The target was a protein from the FCB group of bacteria containing a lipocalin/cytosolic fatty-acid binding domain. Its site combined hydrophobic strand residues, including Leu75, Phe94 and Trp129, with loops bearing Phe40, Ile99 and Phe102 and a polar edge around Lys68 and Arg71.

Target sequence: MKLLLIYIIISFSISMNTVENLDLENFMGKWYVISNIPNFIEKDHINSHDTYHLNADGSIDISYYGEKNGRKINLKQKAKVIDTTHNSLWQLRFTWPYIPFFRVPFKVIILDDNYEYMVVGYDGSTLGWIMSRNNFMDESLYDEIMQELETKFKYNRNQFKKVTHK

Starting sequence of the three-helix minibinder: SAEAMAISIMLDYAFAMAEMPDATKEEQEEYIKELEKRLEKYKKKAKTEEEKKIAKNLEKLLEQLKKMYEESQ

All structures and binding outcomes here came from computational prediction, and none was measured experimentally. Each design was built on the running best and compared with it. Substitutions always refer to the binder.

## Design 1

In M10V+A16G+R38L, Met10 had rested against target Phe102 and Val104, while Ala16 and Arg38 had grazed the target's Asn39–Ile41 stretch. Predicted affinity was far lower, and the binder could not be placed reliably. Glycine may have weakened the first helix, but the substitutions could not be separated.

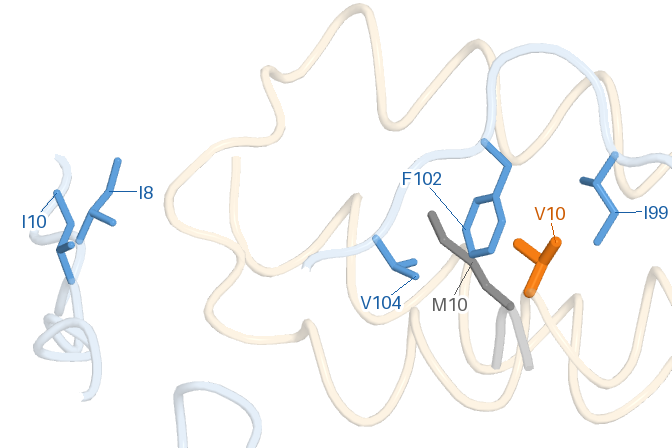
M10V near target Phe102 and Val104, with the old side chain gray, the new one orange and target residues blue. In every panel, a dashed line is a polar contact in that particular model; a bond that most other predictions lack is treated as absent in the text.

## Design 2

S1H+E3M+Y31F altered Ser1, hydrogen-bonded to the backbone of target Asp123; the lightly engaged Glu3; and Tyr31, which met target Phe40 and Ile41 and hydrogen-bonded to Lys68. The design came out behind in the prediction. Both hydrogen bonds vanished, and Phe31 kept only target Ile41, so lost polar contacts or thinner aromatic packing could have been responsible.

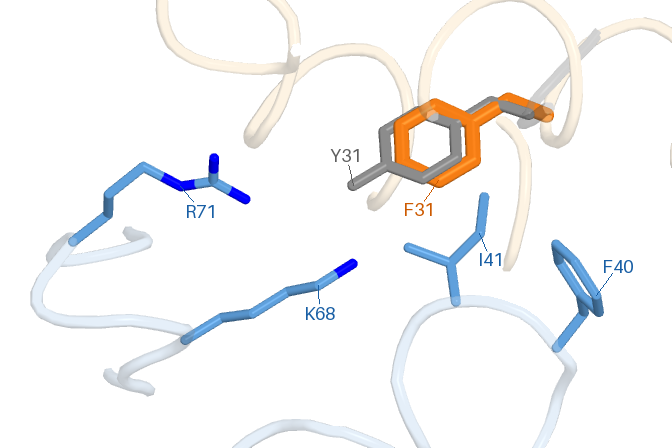
Y31F with target Phe40, Ile41 and Lys68.

## Design 3

E3D+D12L+E27S changed Glu3 and two polar anchors. Asp12 had hydrogen-bonded to the backbone of target Phe40 and Ile41, and Glu27 had engaged target Asn69 and Arg71. A large predicted loss followed, with a different pose. Leu12 still touched the same stretch but could not accept hydrogen bonds, and Ser27 had no partner. Either loss might have dislodged the binder.

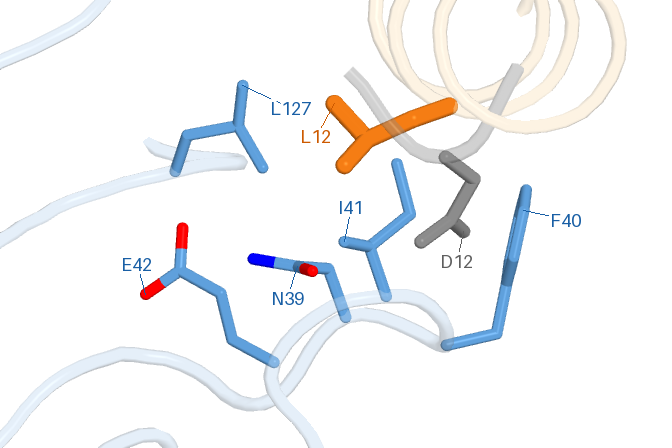
D12L with target Asn39, Phe40 and Ile41.

## Design 4

F15W enlarged a ring seated among target Ile41, Glu42, His45, Tyr64, Ile73 and Leu75. Predicted affinity was essentially unchanged, and the substitution was not kept. Tryptophan gave up target Ile73 and Leu75, while binder Glu19 gained a salt bridge to target Arg71, perhaps an even trade.

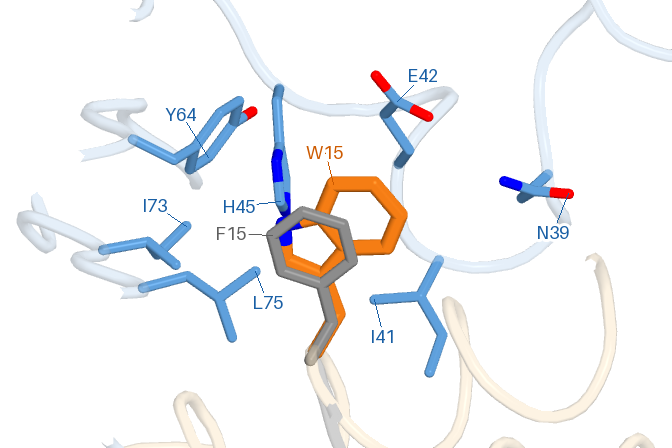
F15W among target Ile41, His45, Tyr64, Ile73 and Leu75.

## Design 5

A18W replaced a methyl group lying against target Trp96 and Pro97. It was expected to reduce affinity sharply. The binder adopted another pose in which Trp18 had no lasting contact, suggesting that the original space could not hold so large a ring.

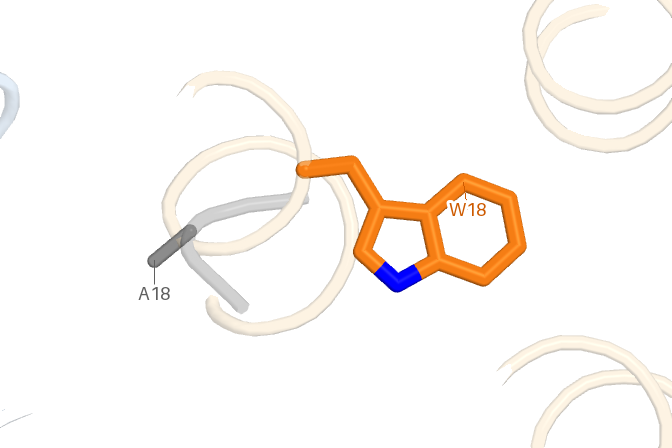
A18W, with the old binder superimposed on the new pose.

## Design 6

E3Y+E27Y+E71Q replaced the peripheral Glu3, the salt-bridging Glu27 and Glu71, which lay clear of the target. This design fell far behind in the prediction. The pose shifted, Tyr3 landed on target Leu75, and Tyr27 found no partner. Removing the charge at position 27 was a plausible cause, though not an isolated one.

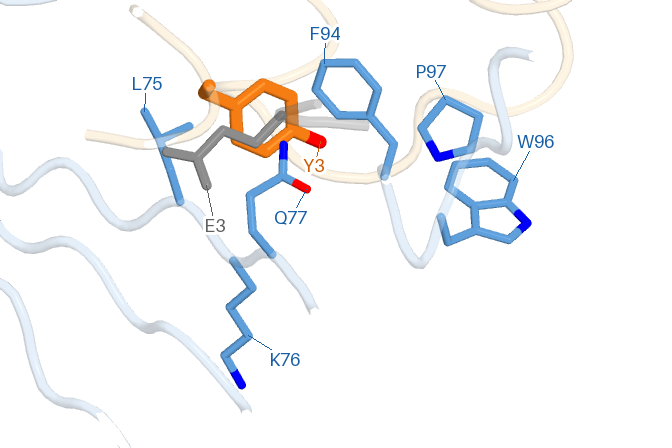
E3Y near target Leu75 and Phe94, with the old binder superimposed on the new pose.

## Design 7

E27D shortened the side chain that reached target Asn69 and Arg71, while preserving its charge. Predicted affinity dropped steeply, and no dependable pose emerged. Charge alone was evidently insufficient: glutamate's extra methylene probably let the carboxylate reach the target's basic edge.

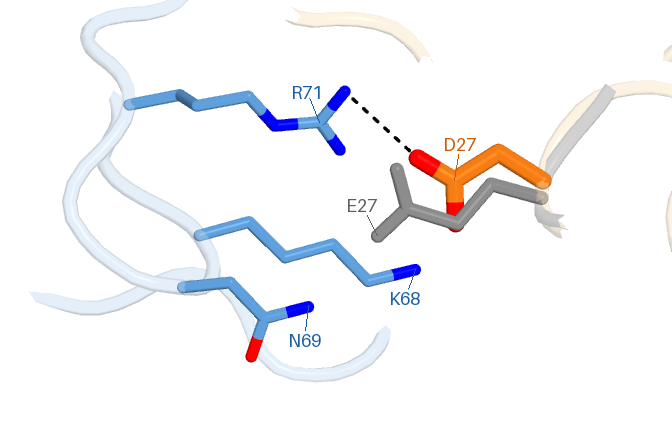
E27D with target Lys68, Asn69 and Arg71.

## Design 8

In Y13Q+D22G+E34D, Tyr13 had leaned on target Ile99, Asp22 had brushed Arg71, and Glu34 had lain against Phe40. The result was a large predicted loss, with the binder's placement uncertain. Less nonpolar surface at positions 13 and 34, or a helix loosened by glycine, could each have contributed.

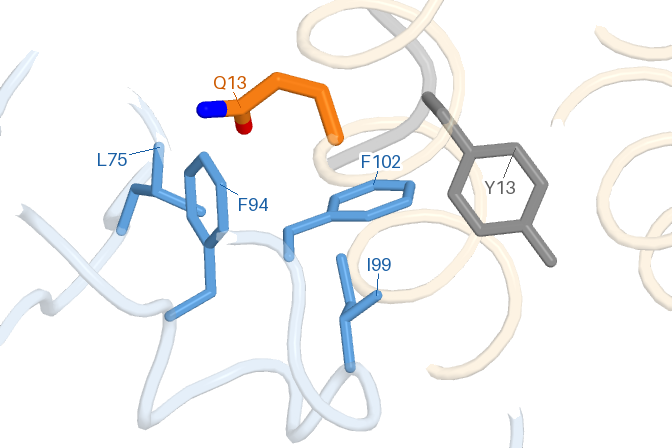
Y13Q near target Ile99 and Phe102, with the variant superimposed on the earlier pose.

## Design 9

Y31W exchanged the ring that touched target Phe40 and Ile41 and hydrogen-bonded to Lys68. Predicted affinity was higher, and this design became the running best. Trp31 kept both hydrophobic partners, although that hydrogen bond disappeared, as did the one from binder Glu27 to target Asn69. The broader indole probably covered the patch better, making ring surface more valuable than the hydroxyl.

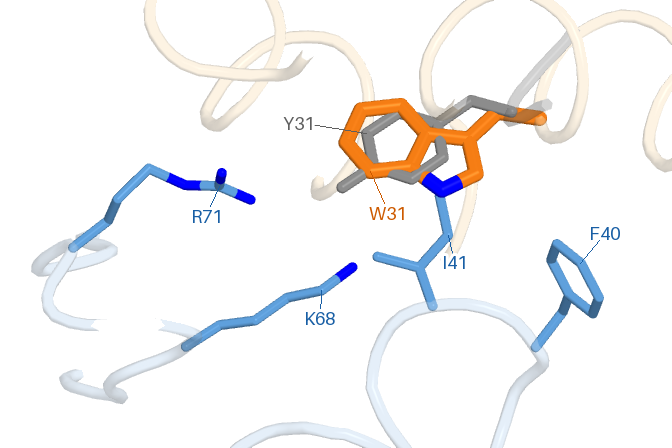
Y31W with target Phe40, Ile41 and Lys68.

## Design 10

M10V alone shortened a side chain now touching target Phe94, Phe102 and Val104. The prediction hardly moved, and methionine stayed. Valine kept the same partners, so a smaller hydrophobe seemed adequate. This pointed toward the other substitutions in design 1, although that design had lacked Trp31.

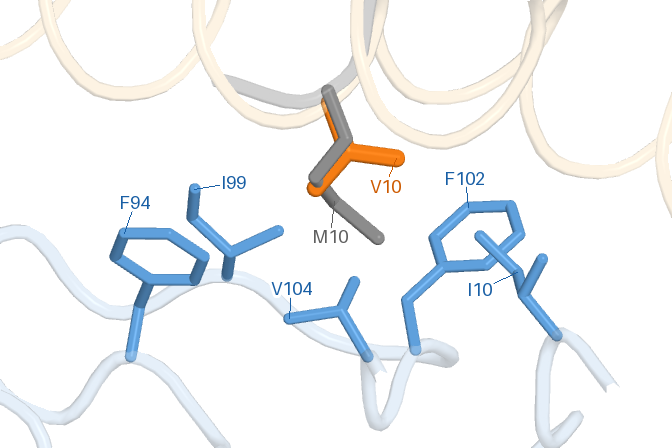
M10V with target Phe94, Phe102 and Val104.

## Design 11

N57E+L61N+E70K altered the third helix, where Asn57 touched target Phe102, Leu61 touched Ile99 and Phe102, and Glu70 had no partner. Predicted affinity was much lower. In a new pose, Glu57 left the interface and Asn61 met target Phe40, suggesting that this helix had lost its hold on the hydrophobic loop.

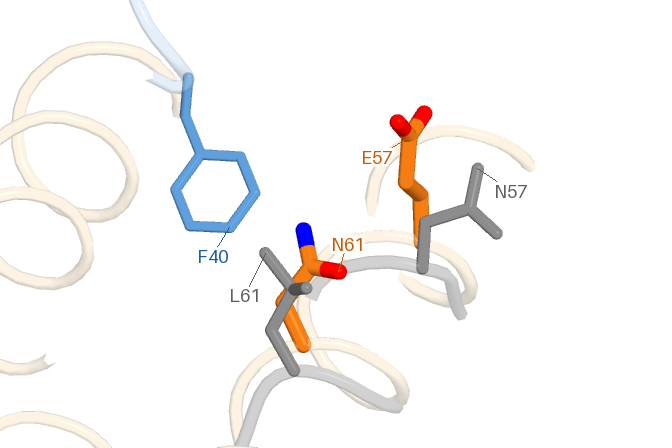
L61N and N57E with target Phe40, the old binder superimposed on the new pose.

## Design 12

N57E by itself put a charge on the residue beside target Phe102. It came out level in the prediction and was set aside. Glu57 preserved the contact, presumably through its methylene groups, making it an unlikely sole cause of the preceding loss.

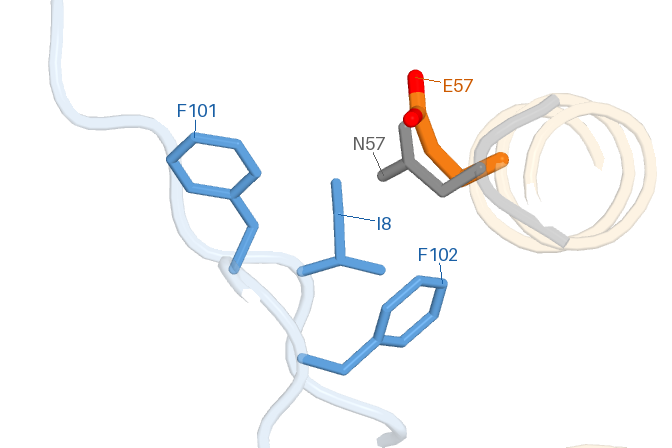
N57E near target Ile8, Phe101 and Phe102.

## Design 13

L61N by itself placed an amide where leucine had met target Ile99 and Phe102. A large predicted loss resulted, with no trustworthy pose. This substitution could thus account for design 11, probably because a polar group is costly to bury against a nonpolar loop.

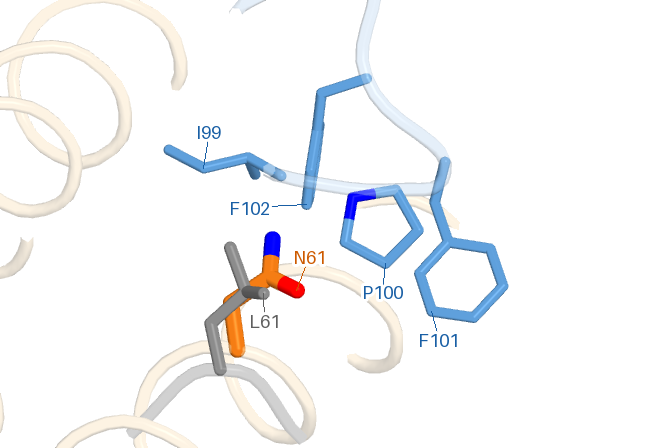
L61N near target Ile99 and Phe102, with the variant superimposed on the earlier pose.

## Design 14

S8N+M10V+E59Q changed Ser8, hydrogen-bonded to target Asn39; Met10, beside target Phe94, Phe102 and Val104; and the noncontacting Glu59. Predicted affinity held steady, and the running best stood. Asn8 traded the hydrogen bond for contact with target Leu127 while Val10 kept its partners, so that bond appeared dispensable.

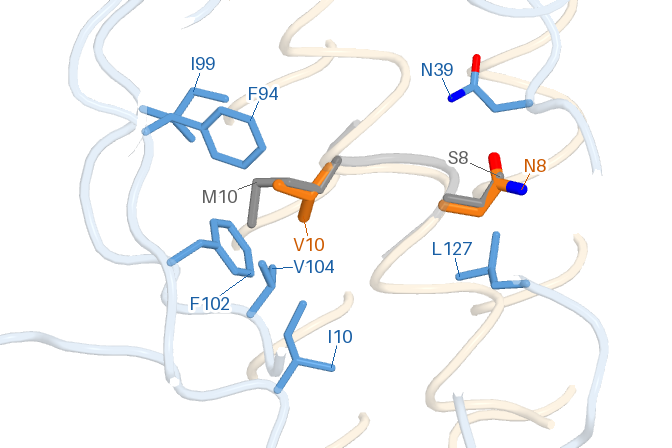
M10V and S8N with target Asn39, Phe94, Phe102 and Leu127.

## Design 15

K41E reversed a charge on the second helix, at a position with no persistent target contact. There was neither a predicted gain nor a loss, and it was not adopted. Glu41 also stayed out of the interface, and binder Ser8 lost its bond to target Asn39 without evident cost.

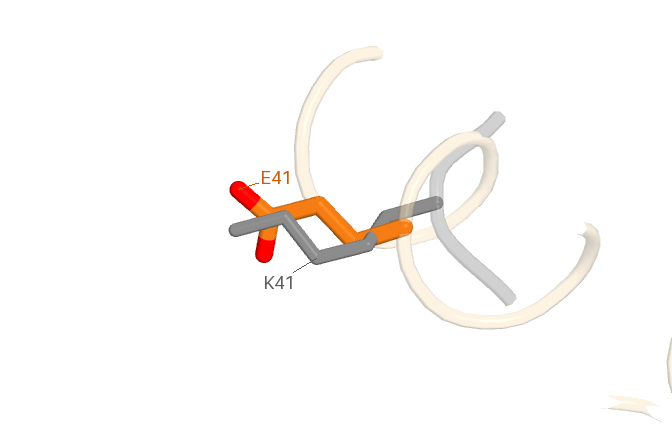
K41E, with no target residue close enough to show.

## Design 16

M17L+M20W+N57E replaced Met17, against target Pro97; Met20, without a regular partner; and Asn57, against target Phe102. The combination was expected to enhance affinity and became the running best. Leu17 added target Ile99, Glu57 added target Ile8, and binder Glu3 and Met10 also picked up contacts on the target's N-terminal segment. Trp20 remained unengaged. Since N57E alone had been neutral, closer packing by Leu17 was an attractive explanation, but its contribution was never isolated.

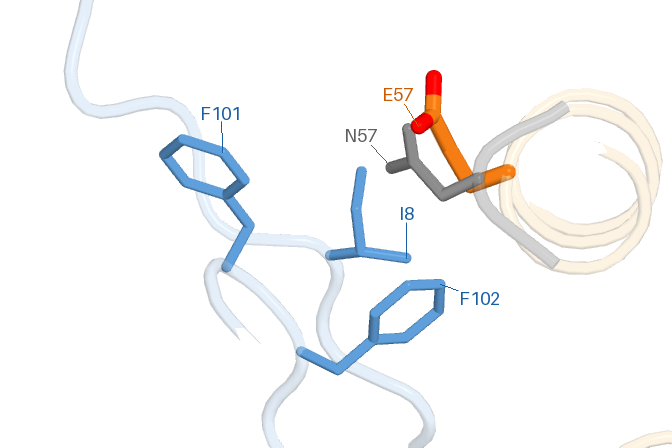
N57E with target Ile8, Phe101 and Phe102.

## Design 17

P21G swapped a rigid residue outside the interface for a flexible one. Predicted affinity stayed about the same, and proline was retained. Gly21 likewise made no contact, and the small rearrangements elsewhere apparently mattered little.

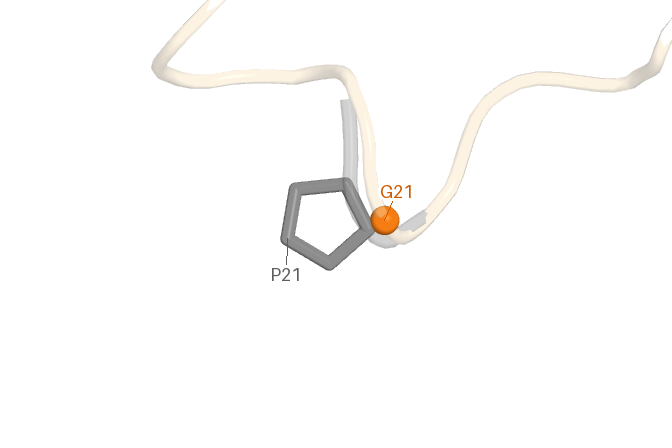
P21G, with no target residue within drawing range.

## Design 18

In M10V+K25P+I54T, Met10 had spanned target Ile10, Phe94, Ile99, Phe102 and Val104, Lys25 had been free, and Ile54 had touched target Ile10 and Phe12. The design drew even in the prediction and was not carried forward. Val10 held only target Phe94 and Phe102, and Thr54 merely skimmed Ile9, so the surrendered contacts seemed secondary.

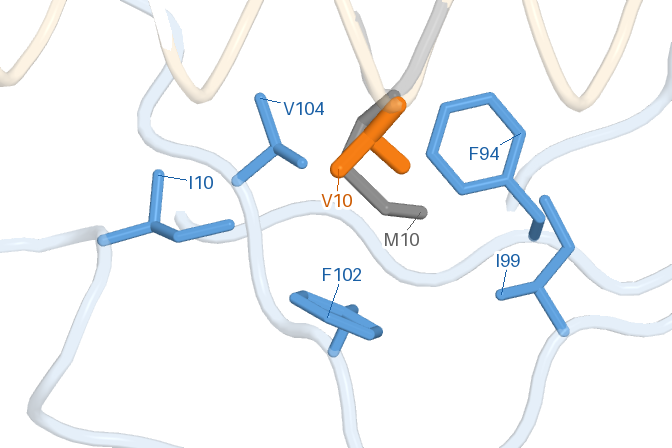
M10V with target Ile10, Phe94, Ile99, Phe102 and Val104.

## Design 19

S8N+M10V+I32V altered Ser8, bonded to target Asn39; Met10, in the same hydrophobic cluster; and Ile32, outside the interface. No appreciable change in affinity was predicted, leaving the running best in place. Asn8 only grazed the target, while Val10 again retained target Phe94 and Phe102, which may have sufficed.

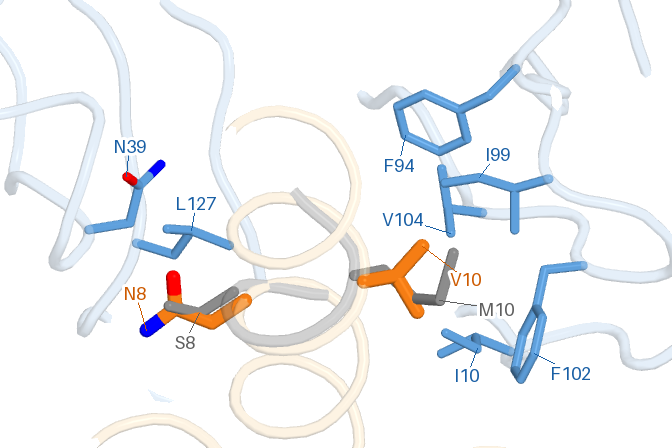
M10V and S8N near target Asn39, Phe94, Phe102 and Leu127.

## What the target favored

The best overall was design 16, carrying M17L+M20W+Y31W+N57E. It came out ahead of the start in the prediction, with a confidently modelled interface.

Final sequence: SAEAMAISIMLDYAFALAEWPDATKEEQEEWIKELEKRLEKYKKKAKTEEEKKIAKELEKLLEQLKKMYEESQ

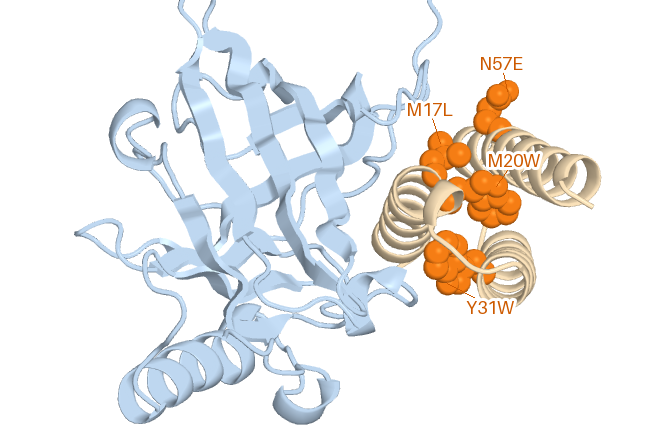
The final complex, with the target pale blue, the binder pale orange and the substituted side chains as orange spheres.

The predictions favored a hydrophobic first helix, with binder Ile7, Met10, Leu11, Ala14 and Phe15 lining the site, although positions 7, 11 and 14 were never varied. Position 10 accepted methionine or valine, and position 15 either phenylalanine or tryptophan. The other helices supplied a broad aromatic at position 31 for target Phe40 and Ile41, and leucine at 61 for target Ile99 and Phe102. Leu17, Trp20 and Glu57 were favored as a group.

Among polar binder residues, the predictions favored a full-length glutamate at 27, facing target Lys68 and Arg71. Asp12 also seemed worth preserving for its bonds to the target backbone, though it was never changed alone. The clearest things to avoid were a bulky ring at 18, a shortened acid at 27 and a polar side chain at 61.